# An antibody Fv against a helical surface of a DUF3077 protein

The surface covered by this antibody Fv is helical, mixing aromatic and aliphatic side chains with polar and acidic ones. It belongs to a DUF3077 domain-containing protein from Pseudomonadaceae, of which the sequence may be one domain.

Target: MTAPIKTAVCPIDTYDHLTQARQILHWVEAVNWAAQEAKKAGFEHRASSLVNLGQYLADDWANHFDCQAEQLANAHGLNK

Starting Fv: VH: QVQLLESGAVLARPGTSVKISCKASGFNFTRYWIHWVKQRPGQGLEWIGGNKLQKGKTMYDPKFQGRVTITADTSTSTVFMELSSLRSEDTAVYYCARLQHPSFQYWGQGTLVTVSS VL: DIQMTQSPSSLSASVGDRVTITCKASQDVFIALSWYQQKPEKAPKSLIYYADNLADGVPSRFSGSGSGTDYTLTISSLQPEDFATYYCLQFFGASWTFGGGTKVEIK

Predicted complex (target, then binder):
């Protein structure tokens, strides 16, 4: 029998986490929009660079959140 | 703590090759882009290329493509940069750096490569 | 290849001065730009990522701004430890390009 493990959730940390995620999604949206506009305008190399930038940004922040999720899972035994 | 520890200074002759190591500790280096940056004595910074093992991706600056190879050894958590056909203008300090929040947040201490006859 | 023109190449300023360093790209880099500080015989240190985001542990007197082709690093009140060379980096293109550097000397 295991008691639930509960860590105090800091509302400021949660707020910061959510606003950070929102900011990242807005960046990806903006880059994707710019890539579509570049493609419509016939700037193929610019469009390709914008797609690569979007992938790069998304990959970086996905890895960041993945690491944070691992830390949280380890602290609460969620990954076993 | 995140650390990147580079191999020691190298003296090489023109036309030969050099292989520099960058040992990662405190993080799983396969999940991050590790890049290499050149700095000639008294000069600015120049990007060479980078590698991310988890994605199976490598990128090189065209000026170095064909002469530079970036590899890794996961058992030792080490990234390598090999530069071939050395010339005098390859005399420089070579840094490895970890990319995060698309900037180089962590840097090795630099490896001086001297190319002389 | 995207050229980065950094200016000035050097400057002298007094402690407490506001210092402004600019990088101009040959084409739009869509805020894919970062700033670095390098002291003599040391590795560079990240200051600003994605044009205007302060890196961890960097004092709040540093700030970045700009968009399109024009980007600026500002030091609001220069301190003695800010003697260094500053570089921008664009990471938009297939080849990543540093600016030529700005050497900041304290009077």
């Amino acid at each position: 029998m295991t008691a639930p493990i509960k860590t105090a959730v800091c509302p400021i940390d949660t707020y910061d986490h959510l606003t950070q995620a929102r900011q990242i999604l807005h960046w990806v949206e903006a880059v994707n929009w710019a890539a579509q506009e570049a493609k419509k305008a016939g700037f193929e190399h610019r469009a390709s660079s914008l797609v690569n930038l979007g992938q790069y940004l998304a990959d970086d922040w996905a890895n960041h959140f993945d690491c944070q999720a691992e830390q949280l899972a380890n602290a609460h035994g969620l990954n076993k | 703590q995140v650390q990147l520890l580079e191999s020691g200074a190298v003296l090489a002759r023109p036309g030969t090759s050099v292989k520099i190591s960058c040992k990662a500790s405190g993080f799983n280096f396969t999940r991050y882009w590790i890049h290499w940056v050149k700095q000639r004595p008294g000069q600015g910074l120049e990007w060479i290329g980078g590698n991310k093992l988890q994605k199976g991706k490598t990128m090189y600056d065209p000026k170095f493509q064909g002469r530079v190879t970036i590899t890794a050894d996961t058992s030792t958590s080490t990234v390598f940069m090999e530069l071939s056909s050395l010339r005098s203008e390859d005399t420089a300090v070579y840094y490895c750096a970890r990319l995060q929040h698309p900037s180089f947040q962590y840097w090795g201490q630099g490896t001086l490569v001297t190319v002389s006859s | 290849d995207i050229q980065m023109t950094q200016s000035p190449s050097s400057l002298s300023a007094s402690v407490g001065d506001r210092v402004t360093i600019t990088c101009k790209a040959s084409q739009d880099v869509f805020i894919a730009l970062s700033w670095y500080q390098q002291k003599p015989e040391k590795a560079p240190k990240s200051l600003i990522y994605y044009a205007d985001n302060l890196a961890d542990g960097v004092p709040s007197r540093f700030s970045g701004s700009g968009s399109g082709t024009d980007y600026t690093l500002t030091i609001s009140s220069l301190q003695p430890e800010d003697f260094a060379t500053y570089y921008c980096l664009q990471f938009f293109g297939a080849s990543w390009t540093f600016g030529g550097g700005t050497k900041v000397e304290i009077k």

All structures and effects are computed predictions, with no laboratory measurement behind them. Numbering is sequential along each chain. Antibody residues are marked heavy or light, and unmarked residues belong to the target. Each mutant is compared with the parent sequence, the best design up to that point.

## The CDR3 loops and the helix bearing Tyr56

Heavy Pro102Leu + light Gly93Pro strengthens the modelled interaction. Heavy Pro102 only grazes the target, whereas leucine rests against Leu57. Light Gly93 has no lasting contact, whereas proline meets Asn52, Leu53 and Tyr56 and hydrogen-bonds to Ser49 through its backbone. Either added nonpolar surface could be responsible, and both changes are kept.

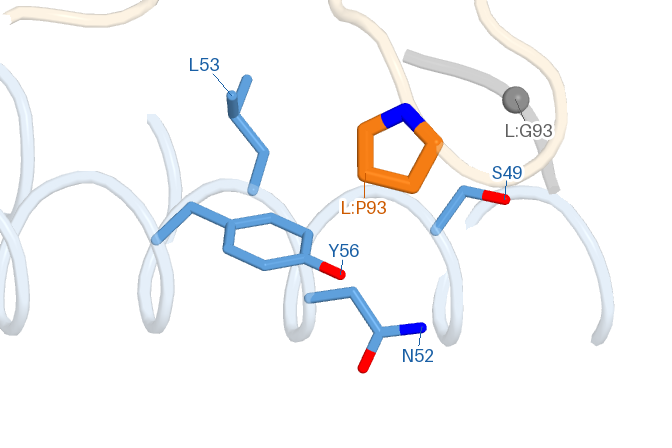
Light Gly93Pro beside Ser49, Asn52, Leu53 and Tyr56, with the old side chain gray, the new one orange and target residues blue. These views use one predicted model apiece and draw its polar contacts as dashes; the description keeps to bonds found in a majority of the models.

With heavy Leu99Asp, the modelled interaction gets stronger. Leucine has no stable partner in this parent, but aspartate touches Tyr56 and hydrogen-bonds to it, while the heavy Leu102 backbone also gains a bond to that residue. A short carboxylate plausibly suits the tyrosine hydroxyl. The change is carried forward.

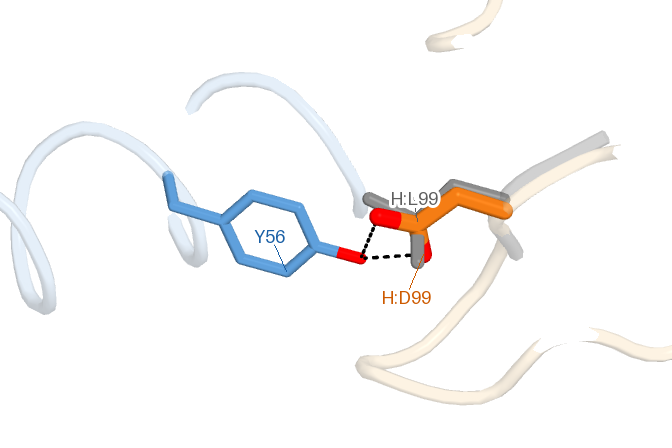
Heavy Leu99Asp with target Tyr56.

Light Ala51Ile + light Ala94Ser gives a stronger modelled interaction and enters the parent sequence. Neither residue at light 51, in CDR-L2, holds a contact. At light 94, a hydroxyl turns a glancing approach into a hydrogen bond with Asn52, a possible but unisolated source of the gain.

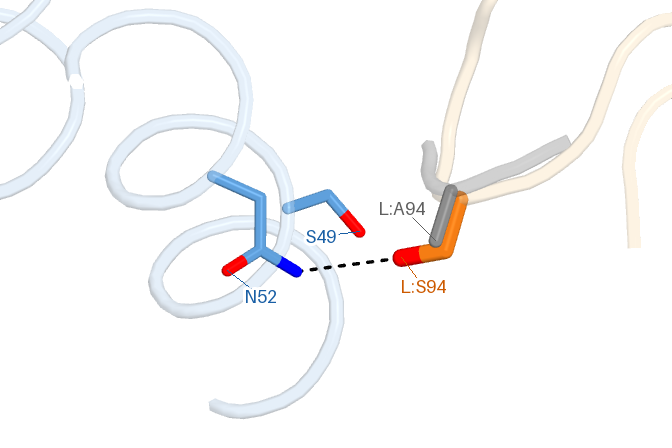
Light Ala94Ser near target Ser49 and Asn52.

## The tryptophans and the region around Ser49

Light Tyr50Asp + light Phe92Tyr makes the modelled interaction much weaker. Light Tyr50 lies against Trp27 and Trp61 and hydrogen-bonds to the latter, while aspartate scarcely reaches Trp27. Light 92 trades its contact with Ser49 for a marginal one with Arg46. Both losses may matter, and neither change is kept.

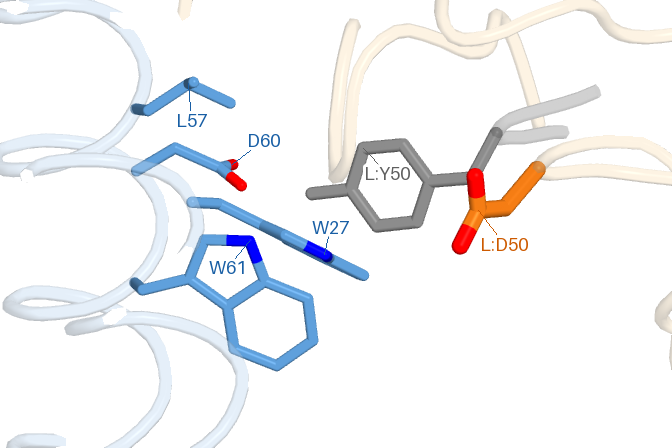
Light Tyr50Asp with target Trp27, Leu57, Asp60 and Trp61.

The modelled interaction weakens with heavy Leu102Tyr + light Phe92Asp. The tyrosine retains leucine's contacts, reaches Leu57 and bonds to the Leu53 backbone, but aspartate at light 92 all but leaves Ser49. The added contacts do not rescue the pair, which is dropped.

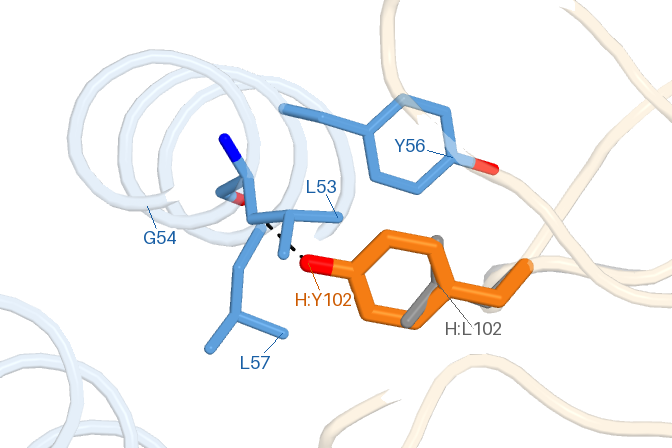
Heavy Leu102Tyr with target Leu53, Gly54, Tyr56 and Leu57.

For light Pro93Ser + light Trp96Gly, the modelled interaction is stronger, and both changes are retained. Serine gives up the contacts that proline now makes with His45 and Ser49, and light 96 has no stable contact before or after. These local contacts do not explain the gain. The loops may settle differently, since light Gln27 acquires a hydrogen bond to Arg46 and light Phe30 shifts onto Ala34 and Leu50.

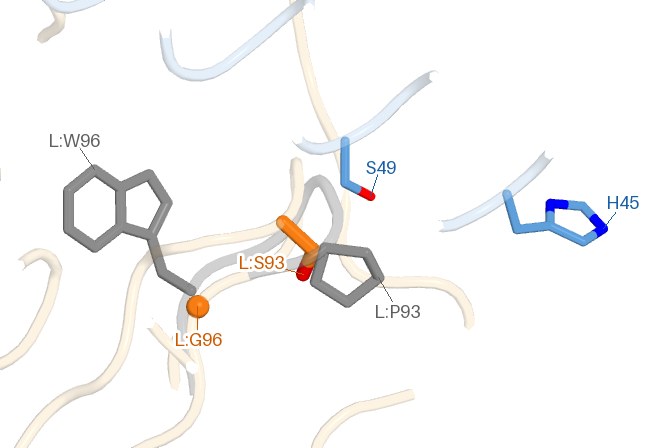
Light Pro93Ser + light Trp96Gly with target His45 and Ser49.

Heavy Arg31Asn + light Tyr50Asp weakens the modelled interaction and is discarded. In CDR-H1, arginine hydrogen-bonds to Asn63 and forms a salt bridge with Glu70; the shorter, neutral asparagine keeps neither. Aspartate at light 50 loses both tryptophans, so the cost cannot be assigned to one site.

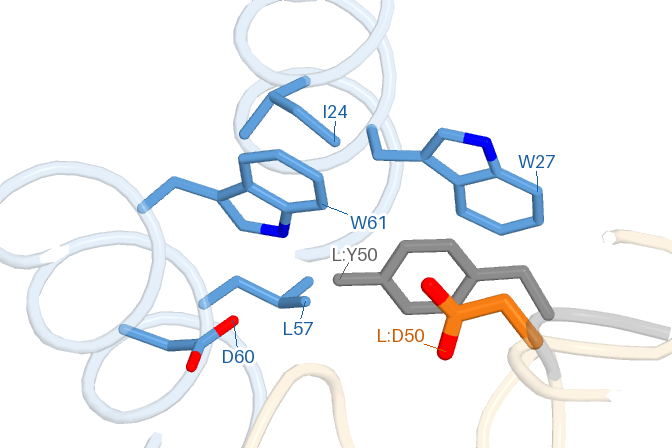
Light Tyr50Asp amid target Ile24, Trp27, Leu57, Asp60 and Trp61.

## Tyr56 and the hydrophobic patch beside it

Heavy Asp99Thr + light Ser94Ala leaves the modelled interaction far weaker. Threonine loses aspartate's hold on Tyr56, and the backbone bonds from heavy His101 and heavy Leu102 to that residue also vanish. Light Ser94 by now only brushes Asn52, and its replacement touches Tyr56. A disturbed CDR-H3 is a plausible cause, and the parent stands.

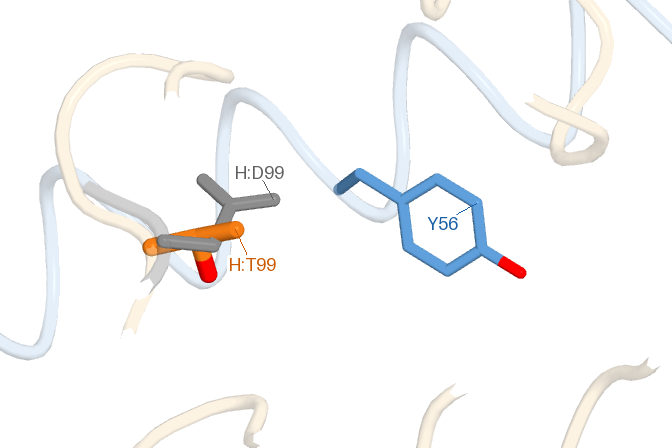
Heavy Asp99Thr with target Tyr56.

Light Ser95Pro leaves the modelled interaction about the same. Neither residue engages the target, although heavy Arg31 loses its bond to Asn63. This CDR-L3 position seems to tolerate a more rigid backbone, but the parent keeps serine.

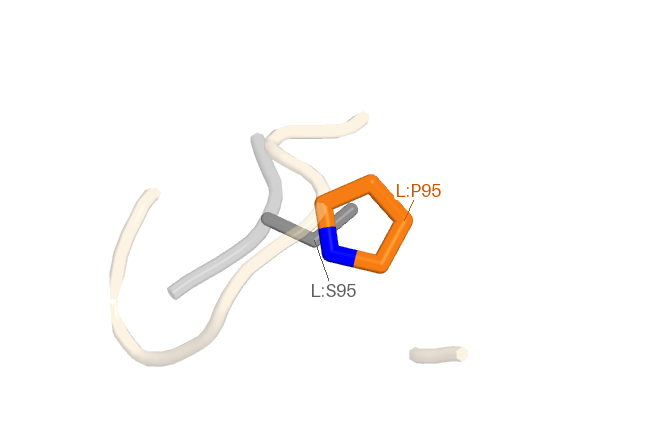
Light Ser95Pro, with no target residue near enough to be drawn.

A weaker modelled interaction follows from heavy Asp99Ser + light Phe30Trp. Serine still hydrogen-bonds to Tyr56, yet the two CDR-H3 backbone bonds to it are lost. In CDR-L1, tryptophan adds Ala30, Val31 and Leu53 to phenylalanine's partners, Ala34 and Leu50. A preserved side-chain bond and wider coverage are not enough, and the pair is rejected.

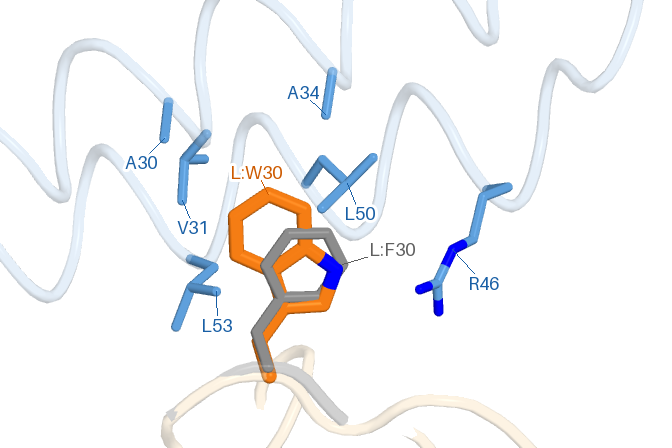
Light Phe30Trp with target Ala30, Val31, Ala34, Arg46, Leu50 and Leu53.

Light Ile31Leu + light Tyr50Trp also weakens the modelled interaction. Leucine loses isoleucine's contacts with Trp27 and Leu57, while the new tryptophan meets Leu57 but neither target tryptophan. Both changes conserve chemical class, suggesting that shape matters on this patch. Neither is retained.

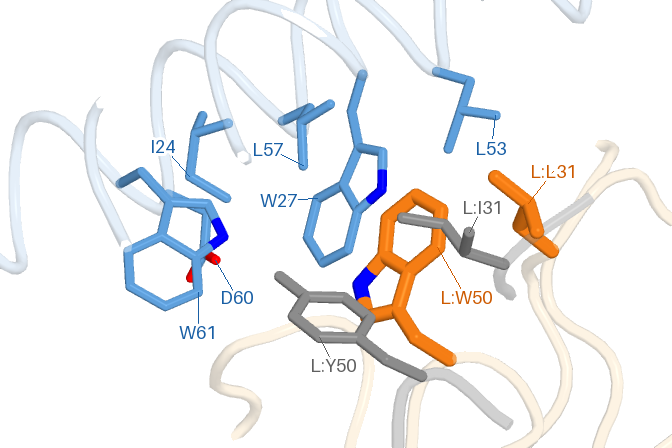
Light Ile31Leu + light Tyr50Trp with target Ile24, Trp27, Leu53, Leu57, Asp60 and Trp61.

With heavy Asp99Gln, the modelled interaction gets weaker. Glutamine touches Tyr56 without hydrogen-bonding to it, and heavy His101 loses contact with His64. This single change supports keeping aspartate, probably because a longer, neutral amide cannot reproduce its geometry or charge.

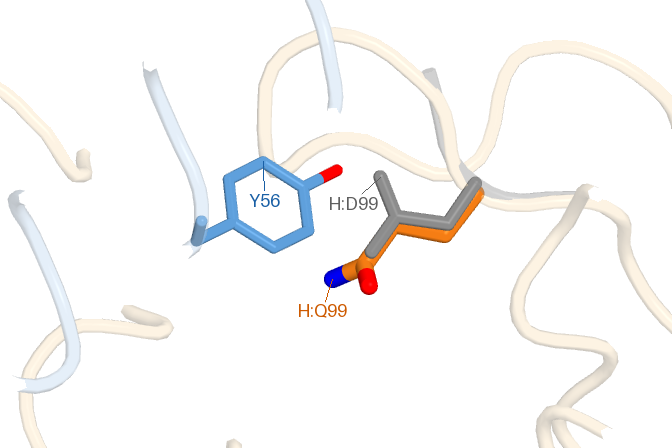
Heavy Asp99Gln with target Tyr56.

Heavy Asp99Leu + light Ser94Leu yields a weaker modelled interaction. Both leucines lie against Tyr56, but aspartate's hydrogen bond is gone. Nonpolar contact with the ring appears a poor substitute for that bond, though either change may contribute. The parent is unchanged.

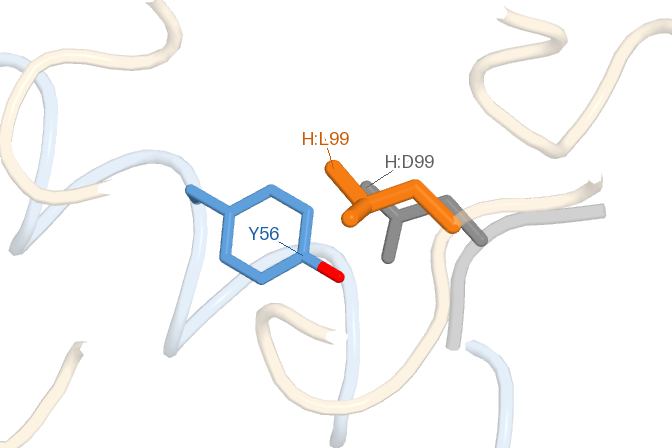
Heavy Asp99Leu with target Tyr56.

Light Phe92Gly weakens the modelled interaction. In this parent, phenylalanine spans Arg46, Ser49, Leu50 and Leu53, whereas glycine barely approaches Ser49. The ring probably earns its place by burying this largely nonpolar stretch, and it stays.

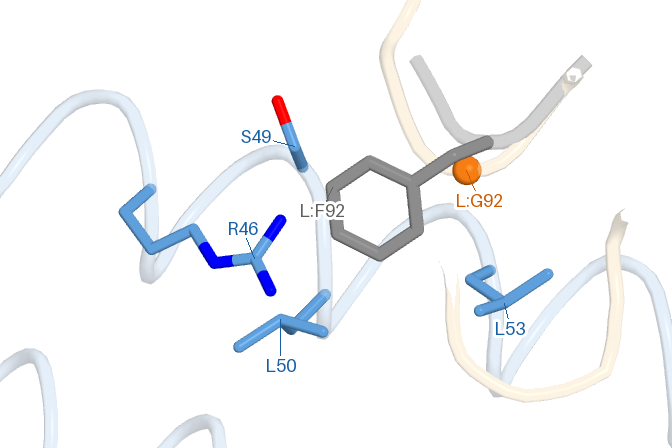
Light Phe92Gly with target Arg46, Ser49, Leu50 and Leu53.

## CDR-H3 from Leu53 to His64, and the Trp27 edge

Made alone, heavy Leu102Tyr weakens the modelled interaction. Tyrosine keeps leucine's contacts with Leu53 and Tyr56, including the backbone bond, while light Phe30 moves from Ala34 to Leu53. The contacts offer no clear explanation, and leucine remains.

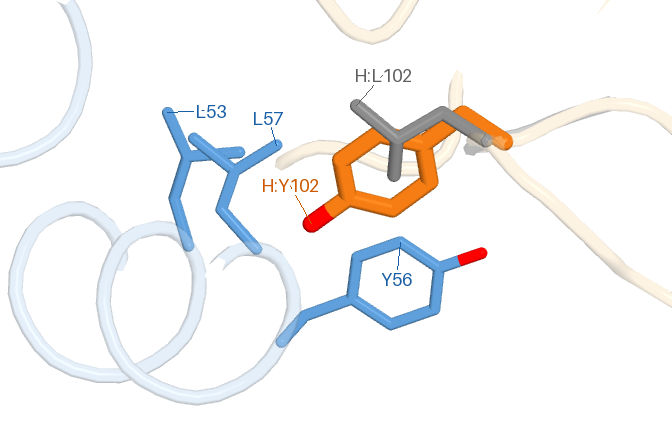
Heavy Leu102Tyr with target Leu53, Tyr56 and Leu57.

The modelled interaction is weaker with heavy His101Lys + light Ile31Trp. Lysine preserves the backbone bonds to Tyr56 and Asp60 and the contact with Trp61. Despite its positive charge, it loses histidine's side-chain bond to Asp60, as well as the contact with His64. Tryptophan adds Val31 to isoleucine's partners, but light Asp28 loses its backbone bond to Arg46. The pair is set aside.

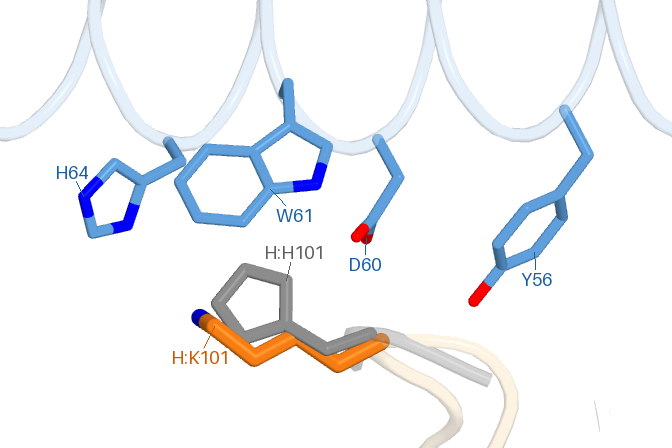
Heavy His101Lys with target Tyr56, Asp60, Trp61 and His64.

Heavy His101Asn gives a weaker modelled interaction. Of histidine's contacts, asparagine keeps only the backbone bond to Asp60. The imidazole is retained, and probably suits this site because it can both bond to the carboxylate and lie against Trp61 and His64.

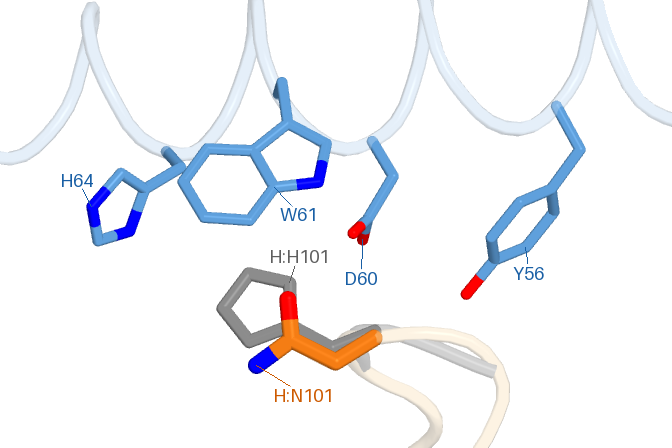
Heavy His101Asn with target Tyr56, Asp60, Trp61 and His64.

Heavy Leu102Thr + light Ile31Glu weakens the modelled interaction greatly. Threonine holds Tyr56 but no longer reaches Leu53, and glutamate touches Trp27 but not Leu57. Each change puts a polar group where an aliphatic side chain covered a target leucine, which may explain the loss. Neither is adopted.

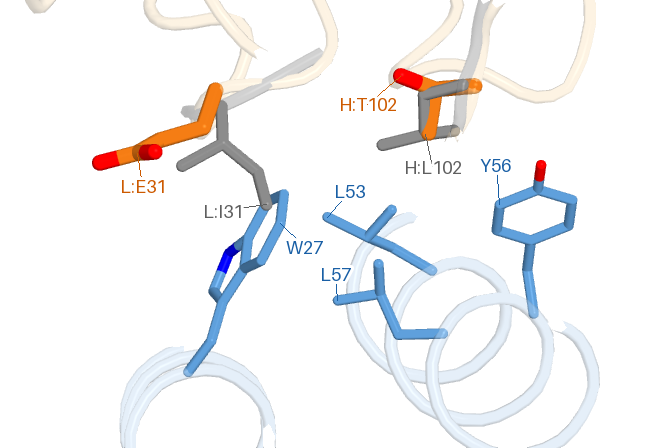
Heavy Leu102Thr + light Ile31Glu with target Trp27, Leu53, Tyr56 and Leu57.

## The interface as a whole

The best design carries heavy Leu99Asp + heavy Pro102Leu + light Ala51Ile + light Gly93Ser + light Ala94Ser + light Trp96Gly. Its modelled interaction is far stronger than that of the starting Fv, although confidence in the predicted interface is only moderate.

Final Fv: VH: QVQLLESGAVLARPGTSVKISCKASGFNFTRYWIHWVKQRPGQGLEWIGGNKLQKGKTMYDPKFQGRVTITADTSTSTVFMELSSLRSEDTAVYYCARDQHLSFQYWGQGTLVTVSS VL: DIQMTQSPSSLSASVGDRVTITCKASQDVFIALSWYQQKPEKAPKSLIYYIDNLADGVPSRFSGSGSGTDYTLTISSLQPEDFATYYCLQFFSSSGTFGGGTKVEIK

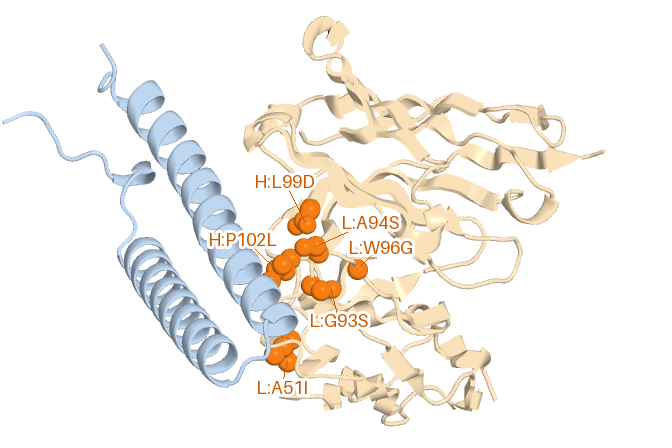
The final complex, with the target pale blue, the binder pale orange and side chains that differ from the start as orange spheres.

The predictions favor a CDR-H3 fitted around Tyr56: aspartate at heavy 99 to hydrogen-bond to it, histidine at heavy 101 for Asp60, Trp61 and His64, and leucine at heavy 102 to cover Leu53. They also favor phenylalanine at light 92 over the stretch from Arg46 to Leu53.

Evidence from paired changes alone supports tyrosine at light 50 for the two tryptophans, isoleucine at light 31 for Trp27 and Leu57, phenylalanine at light 30 for Ala34 and Leu50, and arginine at heavy 31 for Asn63 and Glu70. Heavy Lys52 and heavy Lys55 form salt bridges with Asp59, but their contribution is untested.

The predictions disfavor acidic or truncated side chains over the hydrophobic patch, and any of the tested replacements for heavy Asp99 or heavy His101. Larger aromatic rings are also best avoided where a side chain already fits, since here they bring no predicted gain even when they touch more of the target.